# Designing a minibinder against a bacterial acyl-CoA thioester hydrolase

The surface covered here is a strand of the target, part of a neighbouring helix and some nearby loops. It mixes greasy side chains with acidic, basic and polar ones. The target is an acyl-CoA thioester hydrolase from bacteria, an enzyme that splits acyl-CoA thioesters. The structures and binding effects described here are all model predictions, not experimental findings.

Target sequence: MAEQPAVRRPARPGRAAFQHFTPIQTRWLDNDVYGHVNNSVYGHYVDTAINDWLIGNGIVDLHGAHGLIGLVVETRCLFFDSVAFPDRLEAGLRVAALGRSSVTFEVGIFRQGETLASALGVCVHVYVDRTTRRPTPLPEAERGKFATLLASASD

Starting binder sequence: HRDDDRLYIEISVRRDPDDGLWTTRIRPNSLAVDLAPVYDEAVRALNELMDEARALDESLTARVPLN

Computed backbone of the complex, before any changes:
Amino acid sequence: MAEQPAVRRPARPGRAAFQHFTPIQTRWLDNDVYGHVNNSVYGHYVDTAINDWLIGNGIVDLHGAHGLIGLVVETRCLFFDSVAFPDRLEAGLRVAALGRSSVTFEVGIFRQGETLASALGVCVHVYVDRTTRRPTPLPEAERGKFATLLASASD
Amino acid sequence: HRDDDRLYIEISVRRDPDDGLWTTRIRPNSLAVDLAPVYDEAVRALNELMDEARALDESLTARVPLN
Repeated sequence: MAEQPAVRRPARPGRAAFQHFTPIQTRWLDNDVYGHVNNSVYGHYVDTAINDWLIGNGIVDLHGAHGLIGLVVETRCLFFDSVAFPDRLEAGLRVAALGRSSVTFEVGIFRQGETLASALGVCVHVYVDRTTRRPTPLPEAERGKFATLLASASD
Repeated sequence: HRDDDRLYIEISVRRDPDDGLWTTRIRPNSLAVDLAPVYDEAVRALNELMDEARALDESLTARVPLN
């Protein structure tokens, strides 16, 4: 039987591929019984990095009546190496795709001092109208901010 | 469709044939569903699916019903 055409796995990304970094301290409870960070916890690191940037740029308002409302509509995770408490991590953020109402974030999880990501998380947000909860076009100002995170396309 | 179109979260675990590394995906069957409040439940199911996938050495997909 002929093999399907190979879908090439993305190269393990380096720090230079990311535009913003959030420090992440692992916690004792992040480790599973095998001594490595549980897969579920990577999603929390990814979400932290995304929201750190969103709040810092005024796109999302923790307290408020202002800012965009984003739904998380897909997550993916690619695992290259494991991390463990007490590792100190940095979460690198980039935007892989910017749609009418959607943003595809990619988050590289790096152990402090290491050049290559241990994991790559993907998180898709769809931004919605606060009242109707239907998808709404990104306002021009916020779209411009997301654009500063656009990944250098490898084409 | 005789039964209700129920909302669910599709979870999948795929093994890359070239390097043997795993990729996971969590996606609801409707764009109206926000994963954030149900993420921990979805990942618990995903971890169980991953254990099964590793034991069988094959990619698996499953559905987690939403109530």

In the starting model, the binder's second strand ran along target residues 73 to 77, pairing backbone to backbone. Binder Arg25 and Arg27 faced the target's Glu74, Asp16 and Asp19 lay by its Arg9, and the binder's first helix sat near Asn38, Ser40 and His44. Each trial below changed the parent, meaning the best design so far. Replacements were carried forward only when the new design came out ahead.

## 1. Positions 22 and 26

The replacements were tryptophan 22 to isoleucine and isoleucine 26 to threonine, both in the second strand. Trp22 only grazed the target's Arg9 and Cys77 to Phe79, while Ile26 paired with the backbone of Thr75. Predicted affinity fell sharply, and the parent stayed. The model no longer placed the binder with confidence, so no new contacts can be read. Losing the large aromatic Trp22 may have contributed.

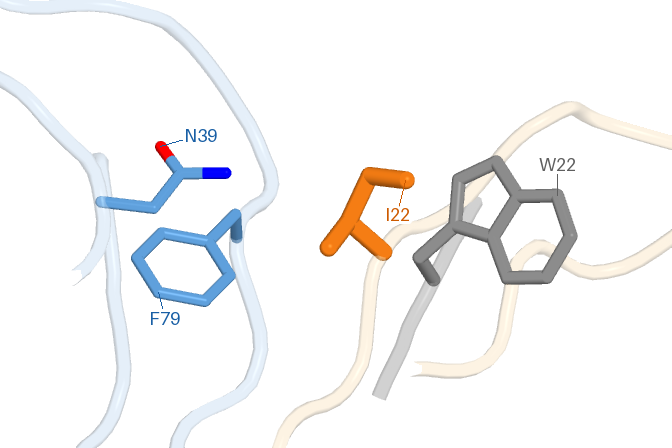
Tryptophan 22 to isoleucine near the target's Asn39 and Phe79 (old side chain gray, new one orange, target residues blue). The close-ups each come from a single predicted structure, whose polar contacts are dashed; the discussion ignores those that don't recur across predictions.

## 2. Positions 34 and 43

Aspartate 34 to asparagine fell in a loop, where Asp34 packed on the target's Leu71 and hydrogen-bonded to the backbone of Val72. Valine 43 to aspartate fell on the helix, where Val43 packed on Ser40. The pair was predicted to be beneficial, and both replacements joined the parent. Asn34 kept the old contacts. Asp43 still packed on Ser40 and added a hydrogen bond to His44, a plausible gain from a polar side chain, though the trial cannot separate the two. Tyr39 moved from Gly43 and His44 to Asp47.

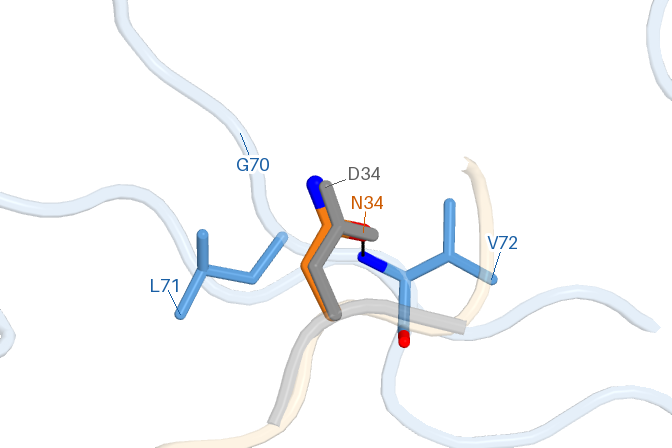
Aspartate 34 to asparagine beside the target's Gly70, Leu71 and Val72.

## 3. Positions 25 and 39

Arginine 25 to histidine replaced a strand residue that formed a salt bridge with Glu74 and also packed on Arg76. Tyrosine 39 to glutamate changed a helix residue that hydrogen-bonded to Asp47. The design came out far behind in the prediction, and the parent was kept. Again the binder had no reliable placement. One likely problem is Glu39, which would bring a negative charge towards the acidic Asp47.

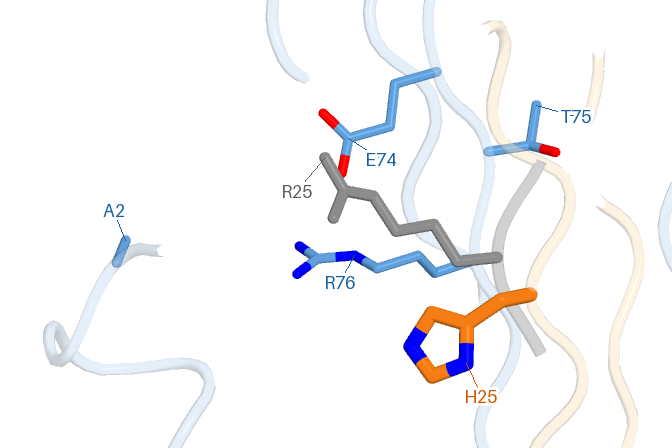
Arginine 25 to histidine near the target's Glu74, Thr75 and Arg76.

## 4. Positions 27 and 35

Arginine 27 to glutamate replaced a salt-bridge partner of Glu74. Leucine 35 to alanine trimmed a side chain that packed on Val72 and Glu74, at a residue whose backbone also bonded to Val72. The modelled interaction got weaker, so neither replacement was kept. Glu27 only brushed Val73. Ala35 held its backbone bond and Val72 but lost Glu74. Reversing the charge opposite Glu74 probably hurt, though the smaller residue at 35 may share the blame.

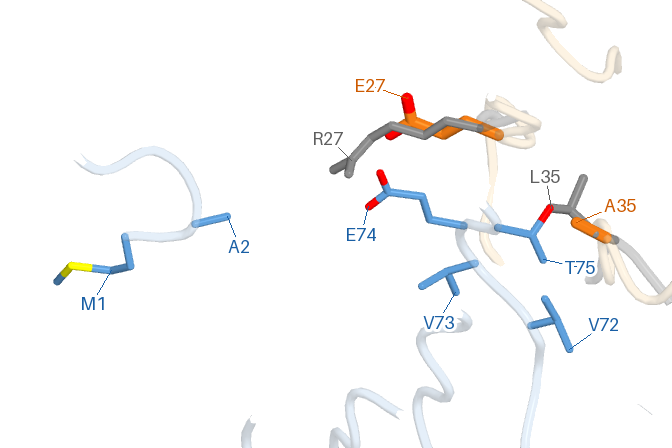
Arginine 27 to glutamate and leucine 35 to alanine, around the target's Val72, Val73 and Glu74.

## 5. Positions 21 and 47

Leucine 21 to arginine altered a strand residue packed on Phe80. Asparagine 47 to serine altered a helix residue hydrogen-bonded to Asn38 and Ser40. Predicted affinity was lower than the parent's, which stood. Arg21 packed on Leu78 and Phe80, Ser47 kept only the bond to Asn38, and Asp16 lost its contact with Arg9. A charged side chain is probably a poor substitute for a greasy one beside Phe80.

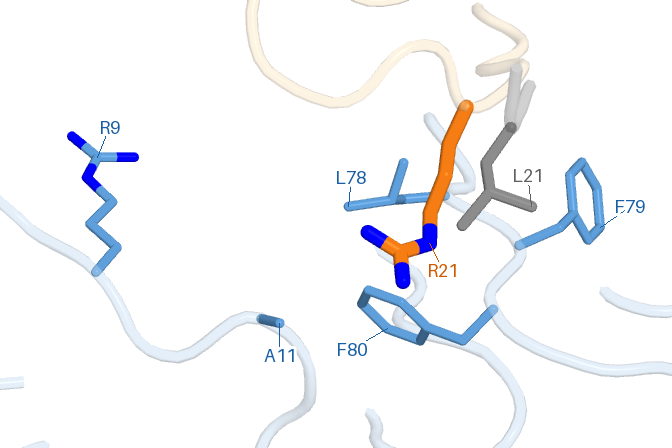
Leucine 21 to arginine by the target's Arg9, Leu78 and Phe80.

## 6. Positions 19 and 25

Aspartate 19 to glutamate lengthened a loop residue in a salt bridge with Arg9. Arginine 25 to glutamate reversed the charge of a residue paired with Glu74. The combination was predicted to be strongly deleterious and went no further. Glu19 made only slight contact with Arg9, while Glu25 sat close to Glu74 and packed on Arg76. Repulsion between the two glutamates is a likely contributor.

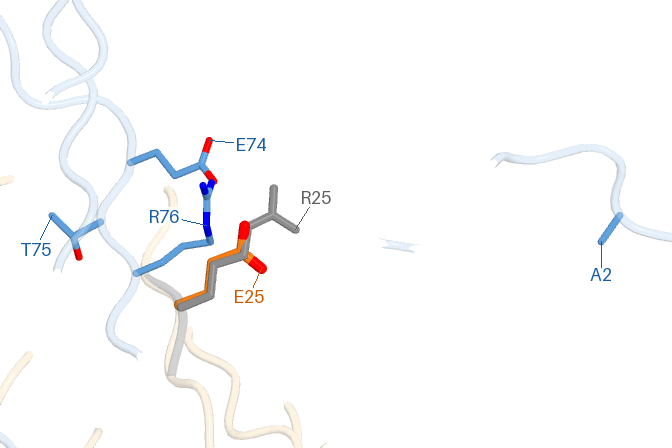
Arginine 25 to glutamate near the target's Glu74 and Arg76.

## 7. Positions 27 and 39

Arginine 27 to asparagine removed a charge paired with Glu74, and tyrosine 39 to isoleucine removed a side chain hydrogen-bonded to Asp47. The new design came out behind in the prediction, leaving the parent in place. Asn27 still packed on Glu74, but Ile39 merely skimmed Thr75, and Asp43 lost its bond to His44. The missing positive charge opposite Glu74 is a reasonable suspect.

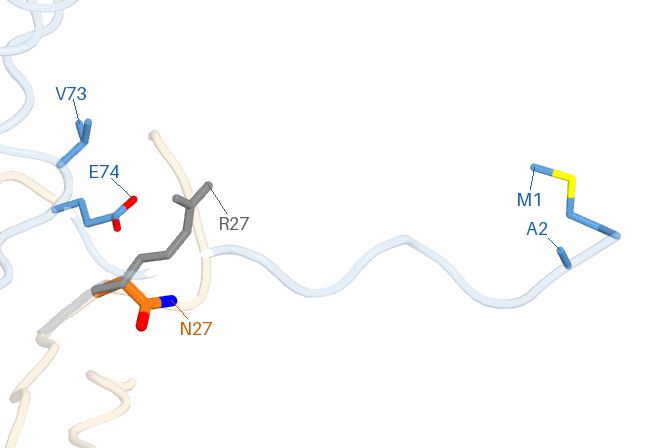
Arginine 27 to asparagine near the target's Val73 and Glu74.

## 8. Positions 25 and 35

Arginine 25 to leucine took away the salt bridge to Glu74, and leucine 35 to tyrosine enlarged the residue on Val72 and Glu74. Predicted affinity fell, and the parent remained. Leu25 still packed on Glu74 and Arg76, but Tyr35 kept only its packing on Val72, losing the backbone bond. Arg27, Leu31 and Asn34 also lost packing. An uncharged side chain cannot pair with Glu74, which may explain part of the drop.

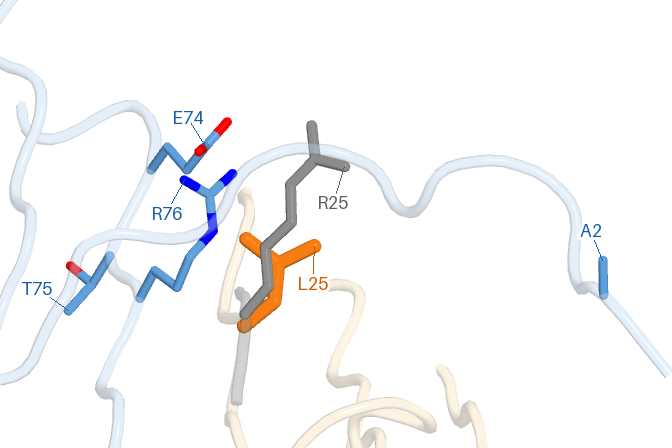
Arginine 25 to leucine near the target's Glu74 and Arg76.

## 9. Positions 31 and 35

Leucine 31 to tyrosine enlarged a loop residue packed on Val73. Leucine 35 to glycine removed the side chain on Val72 and Glu74. The modelled interaction weakened, and the parent was unchanged. Tyr31 spread over Leu71, Val73, Val126 and Pro135, yet Gly35 held nothing steadily and Asn34 lost its bond to the Val72 backbone. Glycine has no side chain to pack, which may have outweighed the broader contact at 31.

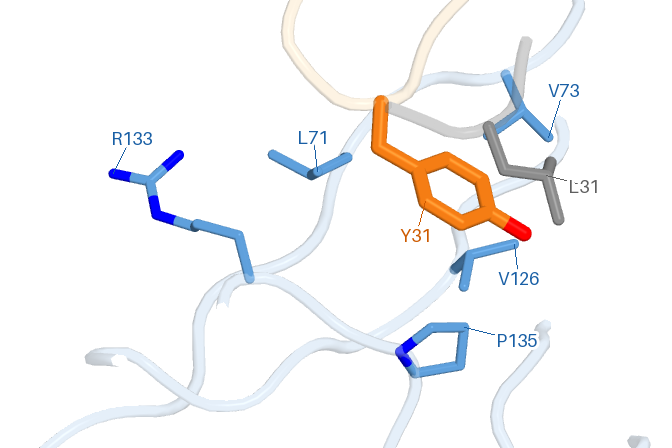
Leucine 31 to tyrosine among the target's Leu71, Val73, Val126 and Pro135.

## 10. Positions 19 and 46

Aspartate 19 to tyrosine replaced the salt-bridge partner of Arg9, and leucine 46 to glutamate replaced a helix residue packed on Ser40. Predicted affinity dropped a long way, so the parent stayed. Tyr19 packed on Pro10, Leu78 and Phe80 and bonded to the backbone of Ala11, but Glu46 barely met Asn39 and Ser40. Trp22 lost its backbone pairing with Phe79, and Arg25 its salt bridge. The lost negative charge beside Arg9 probably mattered.

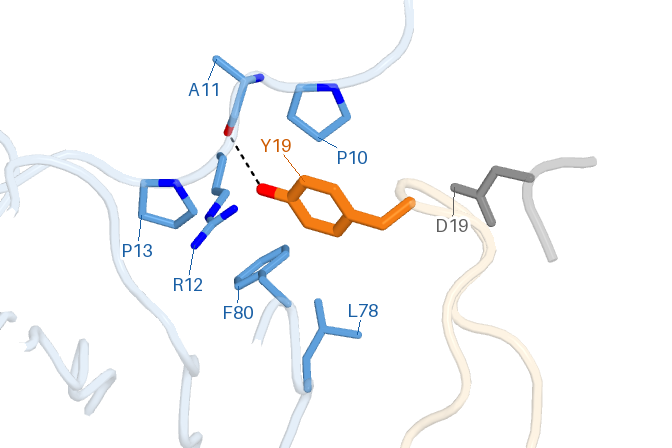
Aspartate 19 to tyrosine near the target's Pro10, Ala11, Leu78 and Phe80, with the old binder laid onto the new pose.

## 11. Positions 12 and 58

Serine 12 to valine, in the first strand, and glutamate 58 to threonine, in a distant loop, changed residues without steady target contact. The design came out ahead in the prediction, and both replacements were carried forward. Neither new residue touched the target, and Arg25 even lost its salt bridge with Glu74. The contacts do not explain the gain.

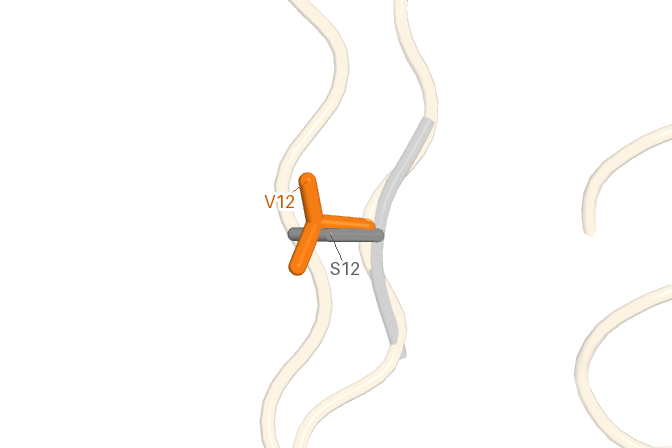
Serine 12 to valine, with no target residue close enough to be drawn.

## 12. Positions 27 and 47

Arginine 27 to phenylalanine changed a residue now packed on Glu74 without a salt bridge. Asparagine 47 to tyrosine changed one hydrogen-bonded to Asn38 and Ser40. Together they were predicted to be deleterious, and the parent held. Phe27 still packed on Glu74, and Arg25 regained its salt bridge, but Tyr47 only packed on Asn38. The hydrogen bonds lost at 47 are a possible cause.

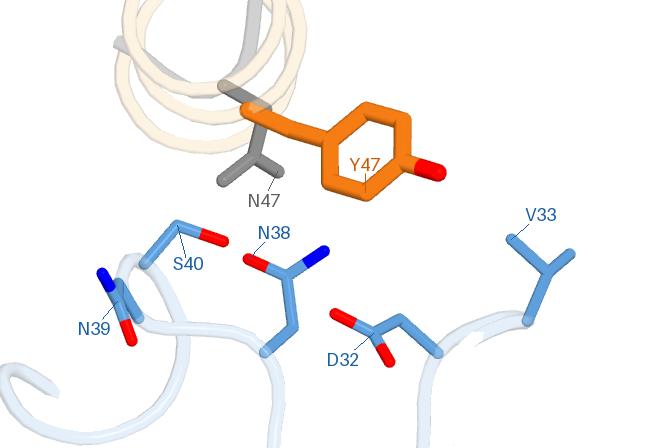
Asparagine 47 to tyrosine near the target's Asn38, Asn39 and Ser40.

## 13. Positions 19 and 27

Aspartate 19 to asparagine neutralised the partner of Arg9, and arginine 27 to glutamate reversed the charge packed on Glu74. Predicted affinity was again lower, and neither replacement was retained. Asn19 hardly reached Arg9, Asp16 lost its own salt bridge there, and Glu27 lay close to Glu74. Unfavourable charge at one or both sites is the likeliest reason.

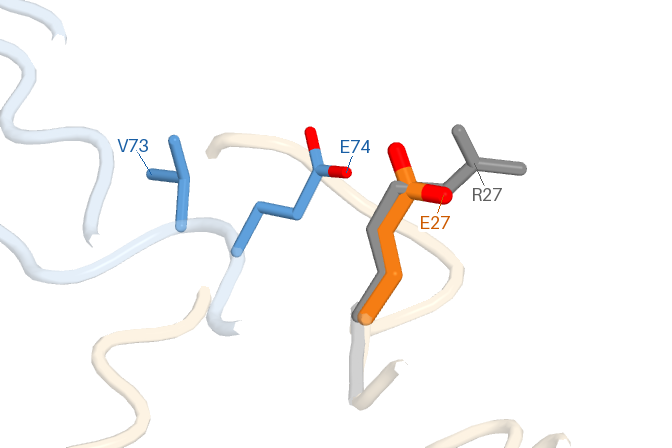
Arginine 27 to glutamate near the target's Val73 and Glu74.

## 14. Positions 28 and 31

Proline 28 to threonine and leucine 31 to valine both altered residues packed on Val73. The result was a weaker modelled interaction, and the parent continued. Thr28 gained a backbone bond with Val73, but Val31 touched Leu71, Val73 and Pro135 only lightly, and Asn47 lost its bond to the Ser40 backbone. Valine is smaller than leucine and may fill this greasy patch less well.

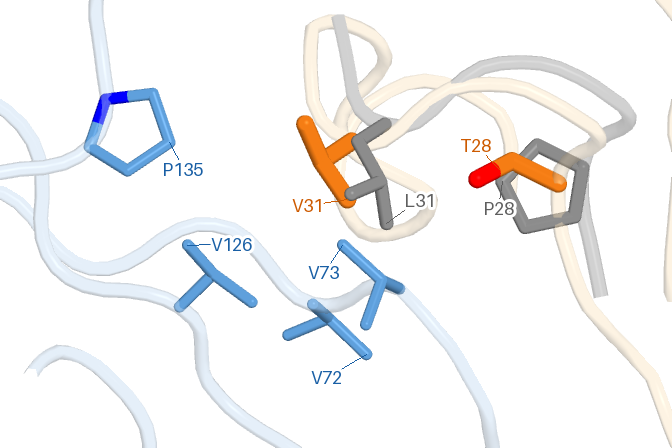
Proline 28 to threonine and leucine 31 to valine, near the target's Val73 and Pro135.

## 15. Positions 16 and 25

Aspartate 16 to phenylalanine removed a salt bridge with Arg9, while arginine 25 to glutamate changed a residue packed on Glu74 and Arg76. This pair was predicted to be deleterious, and the parent was retained. Phe16 packed on Arg9 and Leu78. Glu25 stayed on Arg76 but close to Glu74, where like charges would be expected to repel.

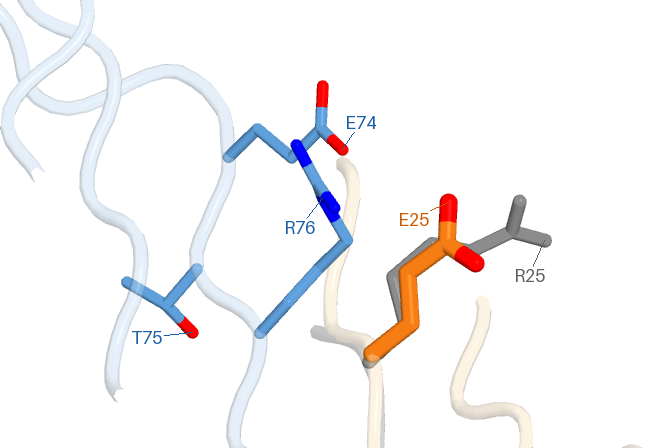
Arginine 25 to glutamate near the target's Glu74 and Arg76.

## 16. Positions 43 and 47

Aspartate 43 to phenylalanine replaced a residue packed on Ser40 and hydrogen-bonded to His44. Asparagine 47 to aspartate replaced one bonded to Asn38 and Ser40. The pair was predicted to be neutral, so the parent was not changed. Phe43 packed on Ser40, Gly43 and His44, and Asp47 kept the old bonds. Aromatic packing may have made up for the lost hydrogen bond.

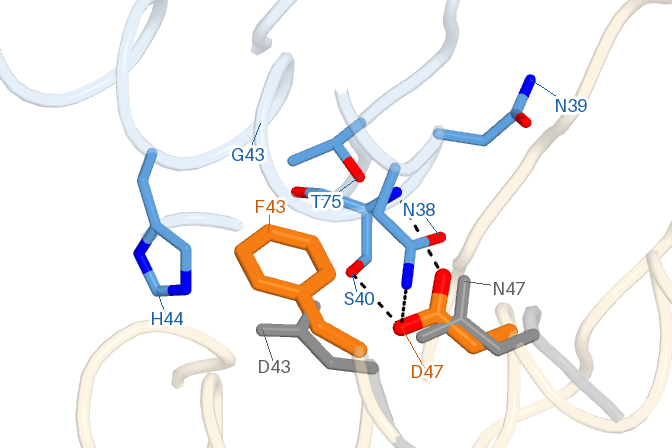
Aspartate 43 to phenylalanine and asparagine 47 to aspartate, near the target's Asn38, Ser40 and His44.

## 17. Positions 21 and 43

Leucine 21 to histidine changed a residue packed on Arg9 and Phe80, and aspartate 43 to valine removed the bond to His44. Predicted affinity was far lower, and the parent stayed. His21 bonded to the backbone of Phe79 and kept Phe80 but lost Arg9. Val43 kept only Ser40, and Tyr39 left Asp47 for His44. A more polar residue at 21 probably suits the greasy surface of Phe80 less well.

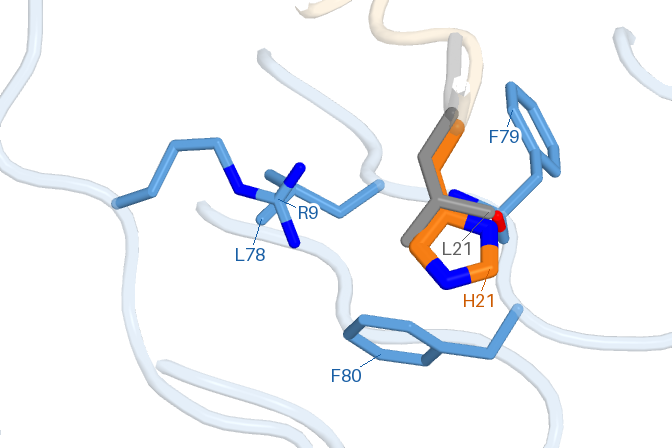
Leucine 21 to histidine near the target's Arg9, Phe79 and Phe80.

## 18. Positions 32 and 37

Alanine 32 to aspartate changed a loop residue that only grazed Leu71, and proline 37 to aspartate changed a helix residue with no steady contact. The modelled interaction got stronger, and both replacements entered the parent. The backbones of Asp32 and Leu31 now bonded to Arg133, and Leu31 also packed on Leu71 and Pro135. Asp37 touched nothing steadily. Negative charge near Arg133 may have helped.

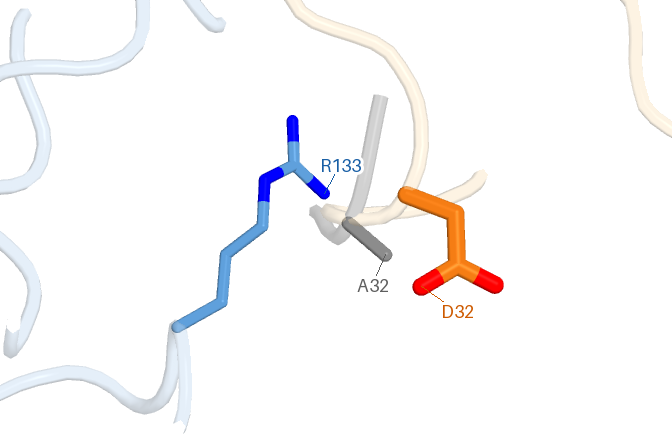
Alanine 32 to aspartate near the target's Arg133.

## 19. Positions 36 and 39

Alanine 36 to glutamine changed a helix residue that brushed Val72, and tyrosine 39 to histidine changed the one hydrogen-bonded to Asp47. Predicted affinity was about the same, and the parent stood. Gln36 still only brushed Val72, and His39 had no steady contact. The bond to Asp47 may therefore add little, unless Gln36 offset its loss.

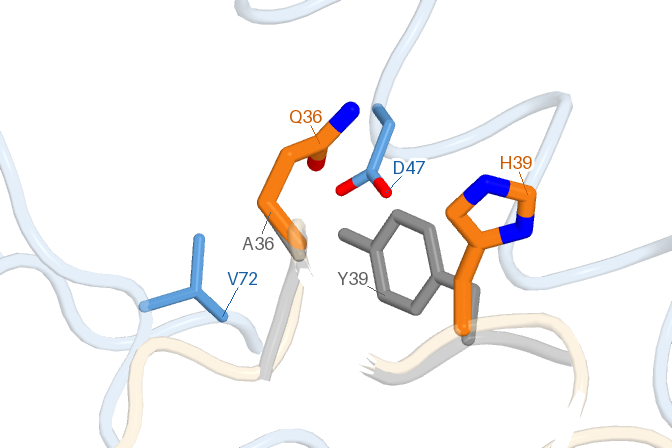
Alanine 36 to glutamine and tyrosine 39 to histidine, near the target's Val72 and Asp47.

## The final design

The best design was the parent left by trial 18. It carries Val12, Asp32, Asn34, Asp37, Asp43 and Thr58, and its predicted affinity is far higher than that of the starting binder.

Final binder sequence: HRDDDRLYIEIVVRRDPDDGLWTTRIRPNSLDVNLADVYDEADRALNELMDEARALDTSLTARVPLN

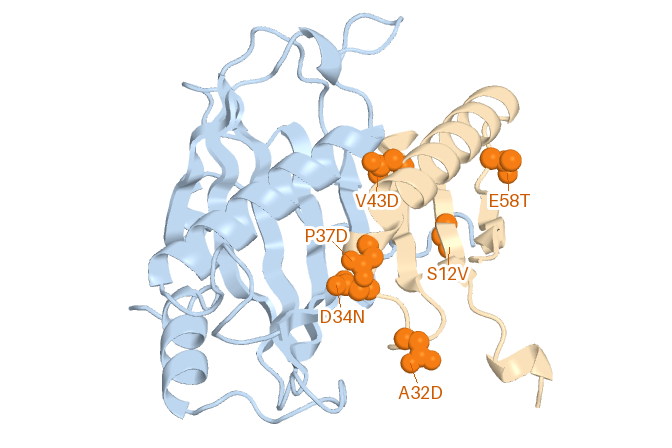
The whole final complex, with the target pale blue, the binder pale orange and the side chains that differ from the start shown as orange spheres.

## What this target wants from a binder

The predictions favor a strand paired with target residues 75 to 79, flanked by matched charges. Because every trial paired two replacements, these lessons are tendencies rather than isolated effects.

Opposite Glu74, they favor arginine at 25 and 27. Every substitute tried there, whether acidic, neutral or greasy, came in a losing pair, so glutamate in particular is best avoided. Beside Arg9, they favor aspartate at 19 and probably at 16. Even glutamate at 19 was in a losing design.

Greasy side chains suit position 21 beside Phe80, 31 by Leu71, Val73 and Pro135, and 35 on Val72. Leucine outlasted every alternative at all three, and extra contact from a larger residue was no guarantee of a gain.

The helix is more tolerant. Near Asn38 and Ser40, position 47 favors asparagine, with aspartate apparently acceptable. Position 43 accepted aspartate or phenylalanine, and position 39 tolerated histidine but not, in the pairs tried, glutamate or isoleucine. Aspartate at 32, near Arg133, is worth keeping, though its partner at 37 may share the credit. The benefit seen with Val12 and Thr58, away from the interface, remains unexplained.